Minibinder mutants against a YgjP-like metallopeptidase domain-containing protein

The target, from an Alphaproteobacteria bacterium: MTSIISKARRSRKQPVVQLSRHHVEIDGRPLHVTLRRSARARRVQIRINPEPCSVTLVVPAHCASGLAWEFFDTHRGWIARRLARQAPLVPLRAGAEIPFAGEPHIIVHTPNMRGVVERRDGRIHVSGEAAHLGRRLEDWLKAEARQSLRAAATTHAAAFGKRPGRITVRDPKTRWGACSTAGNLSFSWRLILAPAAILDYVAAHEAAHLVEMNHSPAFWRLVRSRIDDTEAADRWLRDEGASLHRYRHEAGMPHPDNPPPADQA

The starting minibinder, 75 residues long: MKKYHFRGYLFDDFSREKLPKYKNFDEEEFMKWFVKYIKETSDVDISDEEGIEMFDALNGEEFYEFFEEFIESKE

Structure prediction before any mutation:
Amino acid sequence: MTSIISKARRSRKQPVVQLSRHHVEIDGRPLHVTLRRSARARRVQIRINPEPCSVTLVVPAHCASGLAWEFFDTHRGWIARRLARQAPLVPLRAGAEIPFAGEPHIIVHTPNMRGVVERRDGRIHVSGEAAHLGRRLEDWLKAEARQSLRAAATTHAAAFGKRPGRITVRDPKTRWGACSTAGNLSFSWRLILAPAAILDYVAAHEAAHLVEMNHSPAFWRLVRSRIDDTEAADRWLRDEGASLHRYRHEAGMPHPDNPPPADQA
Amino acid sequence: MKKYHFRGYLFDDFSREKLPKYKNFDEEEFMKWFVKYIKETSDVDISDEEGIEMFDALNGEEFYEFFEEFIESKE
């Protein structure tokens, strides 16, 4: 019998934190649930995530999943009320309004246009077939973000006598930018939706990390040498930053033969 | 004190509480560790791209908890 060895091995390999993703319905509408099992959690908790139609079910390591889901079910009414107060998701589709550099723009499907995407006169024109519009637009937004962030970060870094390494854009939920010890910078592409001054601020912030890794007085002196009002920029990101996550491409949205969920009241 | 919140750089809360201990942490190394961790601990196949998306979706509490696991894995 080797079951004792199996138990010991399993005990030593138990993760401290586990994540799993689930889809449920509340009031006929789809909901994304992240189950986070954590040895540090003392009780089951439900947290409404900033992005629309998304919650986290926090579960103590010793709590059976069935009990956690029973707790979730008991609180469906509370969850529904909190989700109803969220700003709606804005899919990247023709007719939608999105900000670009902080300015409202209407997405227009222009199938026979020469270029792929053209921004002018408060409109963003997207060519090609309607079924690909959302992906095409998001790819263009990411490219615009990468170009603007690279230019801004390189300019700020040069003012500090530094040169950034690789610059990438991603979609992090809880941060606008990061700087590695190798000097590589990463940013949220959603900064292209924010006012240009906010994008510039985050670029300067990450460029300053090429000199000062910590948020010391020396770090802030560097940032303030480039940015006139760091407190206003911080305040904008705290107050308005979450709204930038409302705008997303329809990668998880239904195929044209499978209509999107209704979420209007 | 505990809440220095810059939404574009949430490490402020984390850095202020943990900076003396982790002054030189590397986010790219942490991200690569996380992707490996989630692929090894998940019951389903997860691509590298999916792992990076999961890393980016971590909230501040989740980020901190996984970061503690990452640091313990180094020693």

The site is rich in arginine. Target Arg166, Arg170 and Arg175 form salt bridges with binder Glu27 and Glu28 in helix 2 and Asp56 in helix 3. Binder helix 4 meets target Arg36 and Arg47, along with a nonpolar patch of Val16, Val17 and Leu19, while Tyr9 in the binder's first strand rests against target His205. All structures and effects here come from computer prediction, not measurement. Each mutant is made from, and compared with, the best design so far, called the working design.

E62D is predicted to be tolerated, with no real change in binding. The shorter acid in helix 4 keeps the salt bridge to target Arg36 and adds one to Arg47, so either acid appears to suit this basic patch. The starting sequence remains the working design.

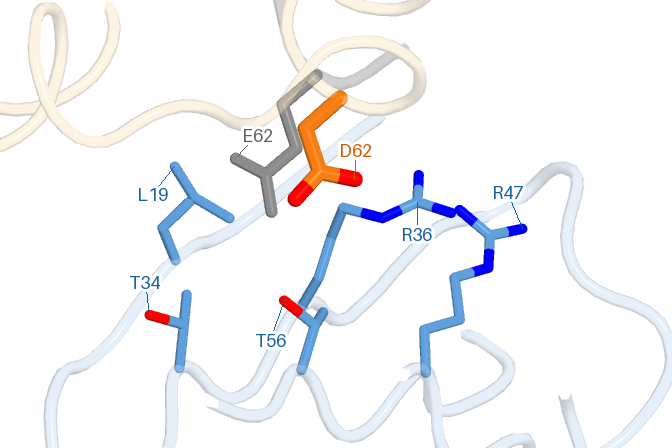
E62D beside target Arg36 and Arg47, with the old side chain in gray, the new one in orange and target residues in blue. These views use one predicted model apiece and draw its polar contacts as dashes; only those that persist from model to model count as bonds in the text.

With F34I+F66Y, predicted binding is weaker, and the pair is dropped. Binder Phe66 lies against target Val17 and Leu19, while Phe34 in helix 2 has no consistent target partner. The mutant cannot be placed reliably. A hydroxyl may suit the nonpolar patch poorly, or isoleucine may disturb the binder's own packing.

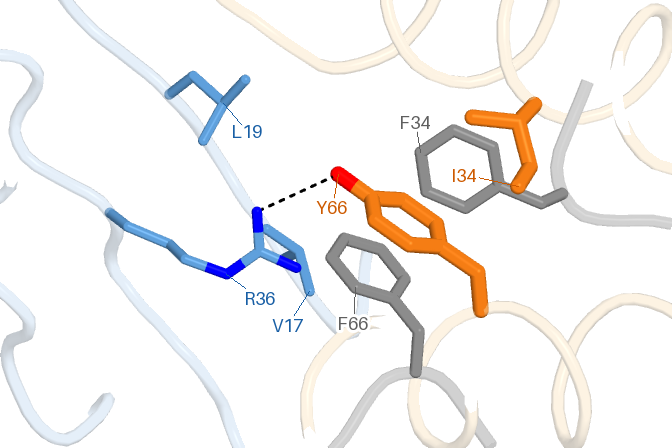
F66Y and F34I with target Val17, Leu19 and Arg36.

M54D+E65L is predicted to be severely damaging and is not kept. Binder Met54 only grazes target Arg21, but Glu65 forms a salt bridge to Arg36, hydrogen-bonds to Ser38 and touches Val17 and Arg40. Leucine cannot make those polar bonds, and aspartate might destabilize helix 3. With no dependable model of the complex, either could be responsible.

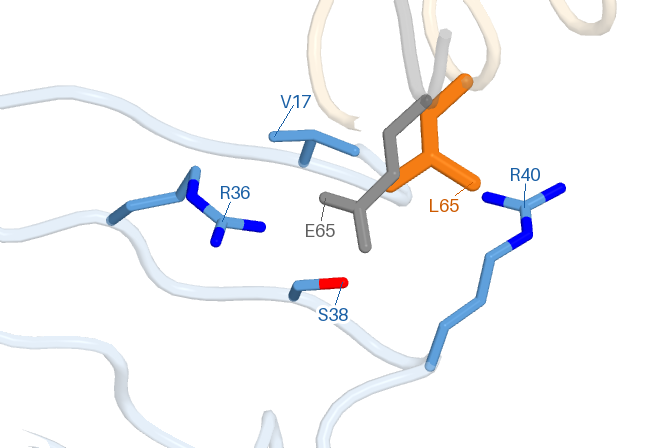
E65L overlaid on the earlier pose, near target Val17, Arg36, Ser38 and Arg40.

R7S+F66M+E69L is predicted to be advantageous. In the binder's early loop, Arg7 hardly reaches target Arg238, whereas Ser7 hydrogen-bonds to the backbone of target Cys179 and touches His209. In helix 4, Met66 keeps target Val17 but gives up Leu19, which binder Phe34 now contacts. Leu69 covers target Val16 and Val17, where glutamate met only Val16, plausibly a better match for nonpolar surface. This mutant does not separate the three effects, and all three mutations enter the working design.

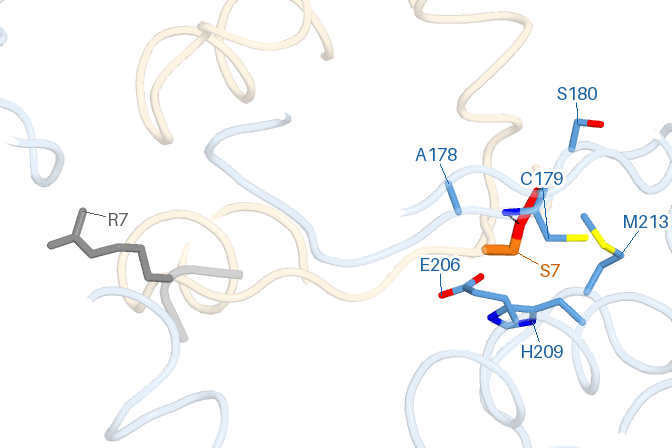
R7S near target Cys179 and His209, with the old binder overlaid on the new pose.

Predicted binding is much weaker for S7M+D56Y, which is set aside. Binder Met7 touches target Cys179 and Met213 but lacks serine's hydrogen bond. Tyr56 retains the backbone bond to target Lys173 but loses aspartate's salt bridges to Arg170 and Arg175. The binder shifts, and its Glu27 also parts from target Arg170. Lost charge pairing is a likely cause, though neither mutation is isolated.

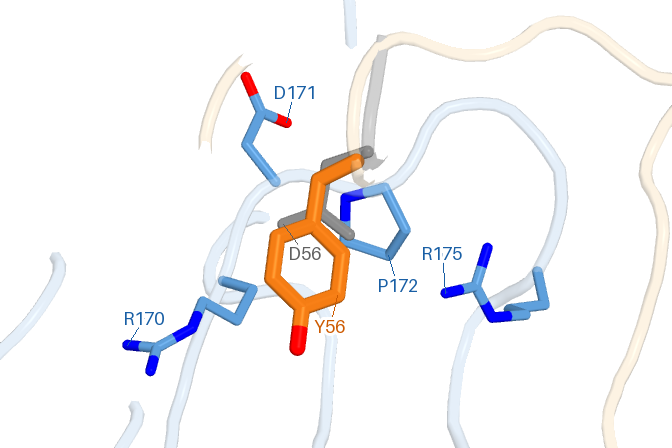
D56Y among target Arg170, Asp171, Pro172 and Arg175.

S7R alone leaves predicted binding about the same, so Ser7 stays. The restored arginine still contacts target Cys179 and His209, pairs backbone to backbone with Cys179, reaches Met213 and hydrogen-bonds to the Ser180 backbone. Since the reversal has no evident cost, the earlier gain probably owes more to F66M, E69L or both.

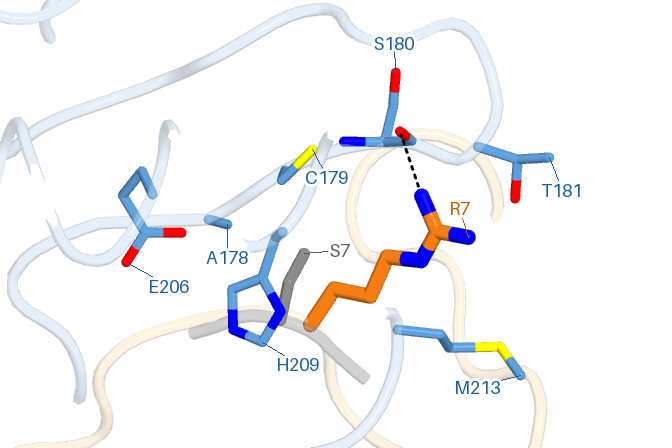
S7R beside target Cys179, Ser180, His209 and Met213.

E27K is predicted to be highly damaging. Binder Glu27 bridges target Arg170 and Arg175 and sits against Ala178, and with lysine there is no reliable bound arrangement. A positive charge facing two arginines presumably turns attraction into repulsion. Here the effect belongs to a single position, and the working design keeps Glu27.

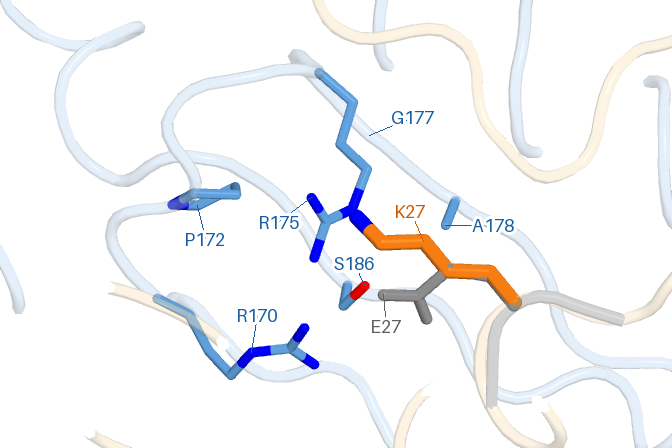
E27K overlaid on the earlier pose, near target Arg170, Arg175 and Ala178.

N24K is predicted to be tolerated but brings no benefit, and it is not adopted. This binder loop residue skims target Met213 as asparagine and Thr181 as lysine. The added positive charge probably matters little because it lies at the fringe of the interface.

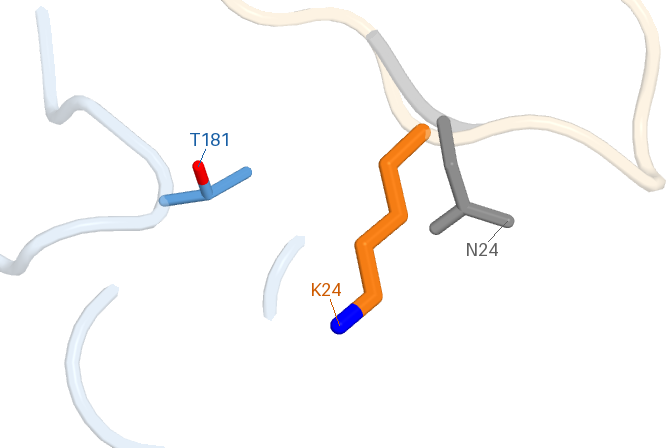
N24K near target Thr181, with the old binder overlaid on the new pose.

E28K+A57Q+L58F makes predicted binding far weaker and is discarded. In the working design, Glu28 hydrogen-bonds to target Ser180 and Asn184. Binder Ala57 and Leu58 lightly brush target Lys173, and Leu58 also Leu19 and Thr174. The mutant has no trustworthy placement. Charge reversal near a basic surface could account for that, as could crowding by two larger side chains at the end of helix 3.

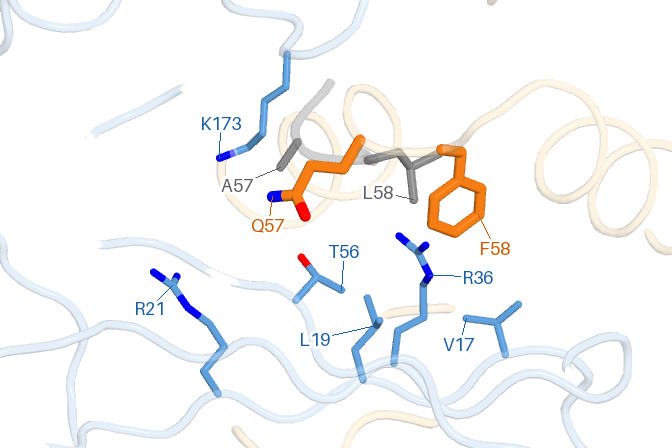
L58F and A57Q with target Leu19, Arg21 and Lys173.

For F11A, predicted binding is stronger. Binder Phe11 lies along target Lys173 to Trp176, with a backbone hydrogen bond to Thr174. Alanine keeps that bond and the contacts with Thr174, Arg175 and Trp176. Nearby, the backbone of binder Gly8 gains hydrogen bonds to target His209 and His215, and binder Asp12 meets target Thr174. Removing the ring may let this whole segment settle closer. Ala11 is carried forward.

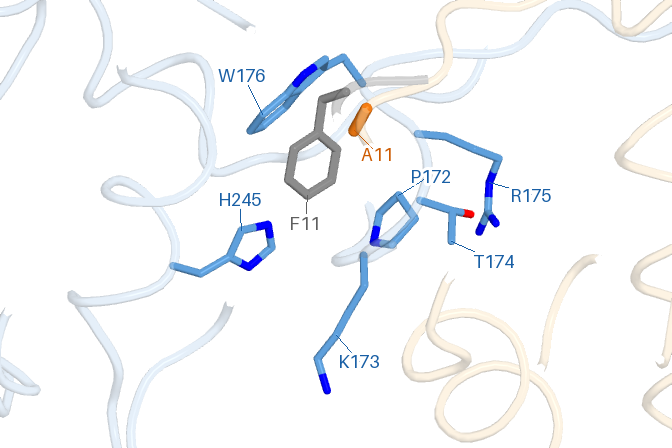
F11A beside target Lys173, Thr174, Arg175 and Trp176.

S7R+Y9I is predicted to be advantageous, and both mutations join the working design. Binder Arg7 keeps the backbone pairing with target Cys179 and adds a bond to the Ser180 backbone. Ile9 preserves the strand's backbone bonds to target Trp176 and Gly177 and its packing against Trp176, Tyr201 and His205. It gains Val202 while losing tyrosine's contacts with Glu206, Asp234 and Leu237. A compact, strand-favoring side chain may fit this largely nonpolar pocket better. The earlier neutral result for S7R points toward Ile9, although that comparison was made with Phe11 present.

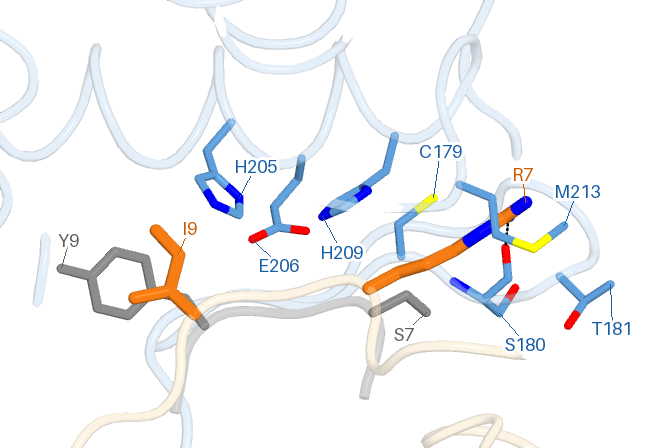
Y9I and S7R with target Cys179, Ser180, His205 and His209.

I9E+A11F is predicted to be very damaging and is not retained. Binder Glu9 loses isoleucine's backbone pairing and pocket contacts, only skirting target Thr174 to Trp176, and Phe11 holds just Arg175. The binder moves, and its His5 and Phe6 lose contacts too. Burying a charge at position 9 is probably costly, and the ring at 11 undoes a favorable mutation, so both may contribute.

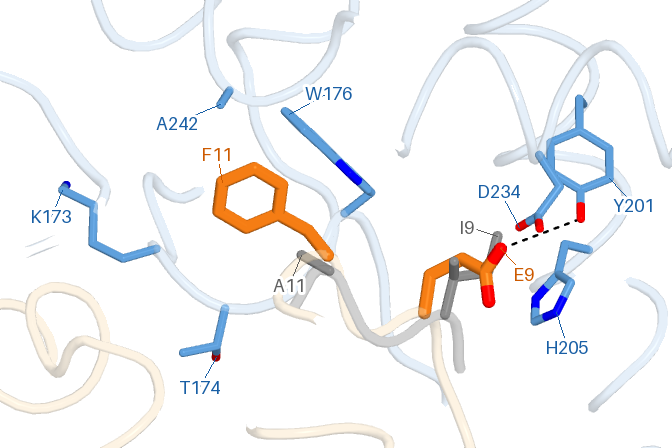
I9E and A11F near target Thr174, Trp176, Tyr201 and His205.

Much weaker binding is predicted for I9W+R16E+E27K, leaving the working design unchanged. Binder Arg16 in helix 1 sits close to target Arg238, so an acid there could in principle relieve repulsion. However, tryptophan may overfill the pocket around binder Ile9, and E27K is already highly damaging alone. No credible complex emerges, so the effects at 9 and 16 remain unknown.

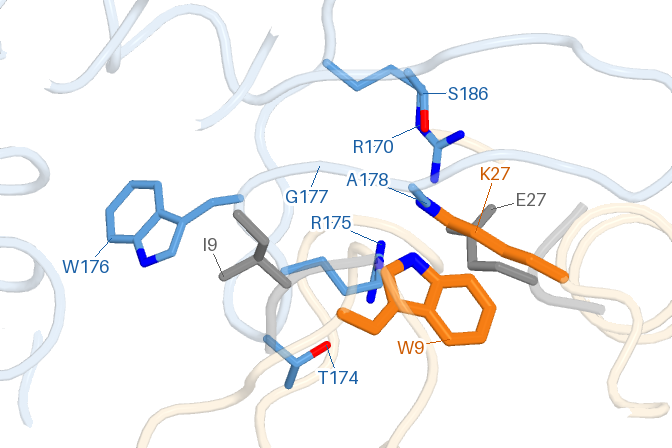
I9W and E27K overlaid on the earlier pose, with target Arg170, Arg175 and Trp176.

F6Y+E62L is predicted to be damaging, and neither mutation is kept. Binder Phe6 rests on target Arg175 and Ala178, and tyrosine trades the Ala178 contact for a hydrogen bond to the Gly177 backbone. Binder Leu62 touches target Arg36, as glutamate does. Removing an acid near arginine may matter, but the contacts do not clearly explain the loss.

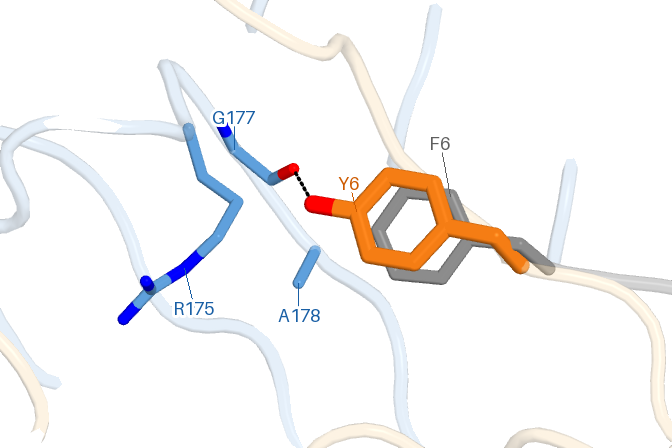
F6Y beside target Arg175, Gly177 and Ala178.

With H5N+L69F, predicted binding is essentially unchanged, and the working design stands. Binder Asn5 preserves histidine's hydrogen bond to target Asn214. Phe69 loses leucine's contact with target Val16 and finds no lasting replacement. That contact may be dispensable, or new backbone bonds elsewhere, to target Glu206 and Arg36, may offset its loss.

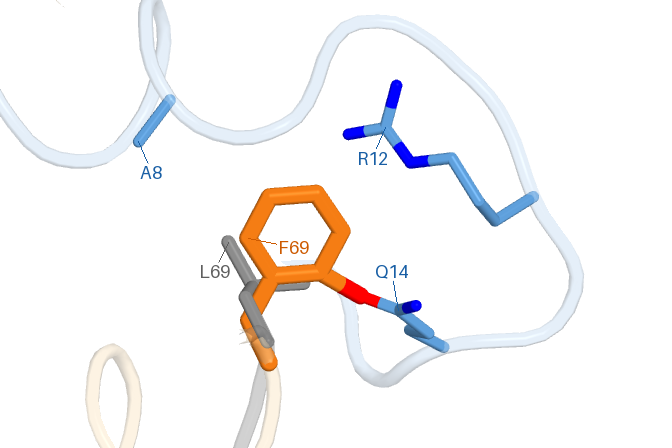
L69F near target Ala8, Arg12 and Gln14, with the old binder overlaid on the new pose.

The best design overall carries Y9I+F11A+F66M+E69L, with position 7 back at arginine. Its predicted binding is far stronger than that of the starting design, and its interface is modelled with confidence.

Its sequence: MKKYHFRGILADDFSREKLPKYKNFDEEEFMKWFVKYIKETSDVDISDEEGIEMFDALNGEEFYEMFELFIESKE

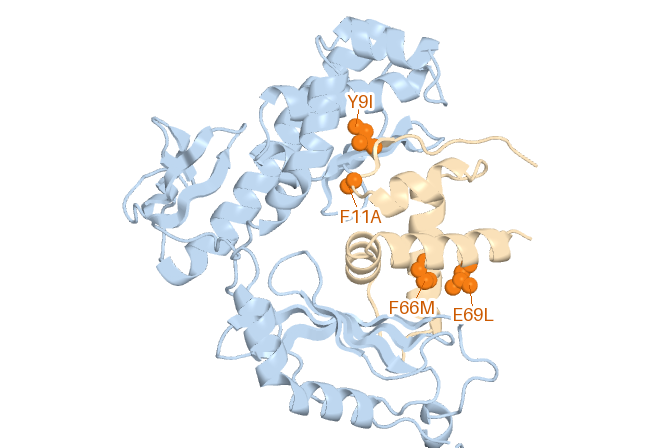
The final complex, with the target in pale blue, the binder in pale orange and side chains that differ from the start as orange spheres.

The predictions favor a binder whose residues 7 to 11 pair their backbone with target Thr174, Trp176, Gly177 and Cys179. Position 7 accepts serine or arginine, position 9 suits a compact hydrophobe such as isoleucine, and position 11 does better with alanine than phenylalanine. They also favor acids facing the target's arginines. The clearest case is binder Glu27, while support for Glu28 and Asp56 comes from combined mutations.

On helix 4, the favored combination has Met66 and Leu69 against target Val17 and Val16, retains Glu65 and keeps an acid at 62. Binder positions 5, 24 and 69 show some latitude. The main thing to avoid is a positive charge at 27. Bulk at 11 is also unfavorable, and the combined mutants argue, less directly, against a charge at 9 or the loss of the acids at 28, 56, 62 and 65.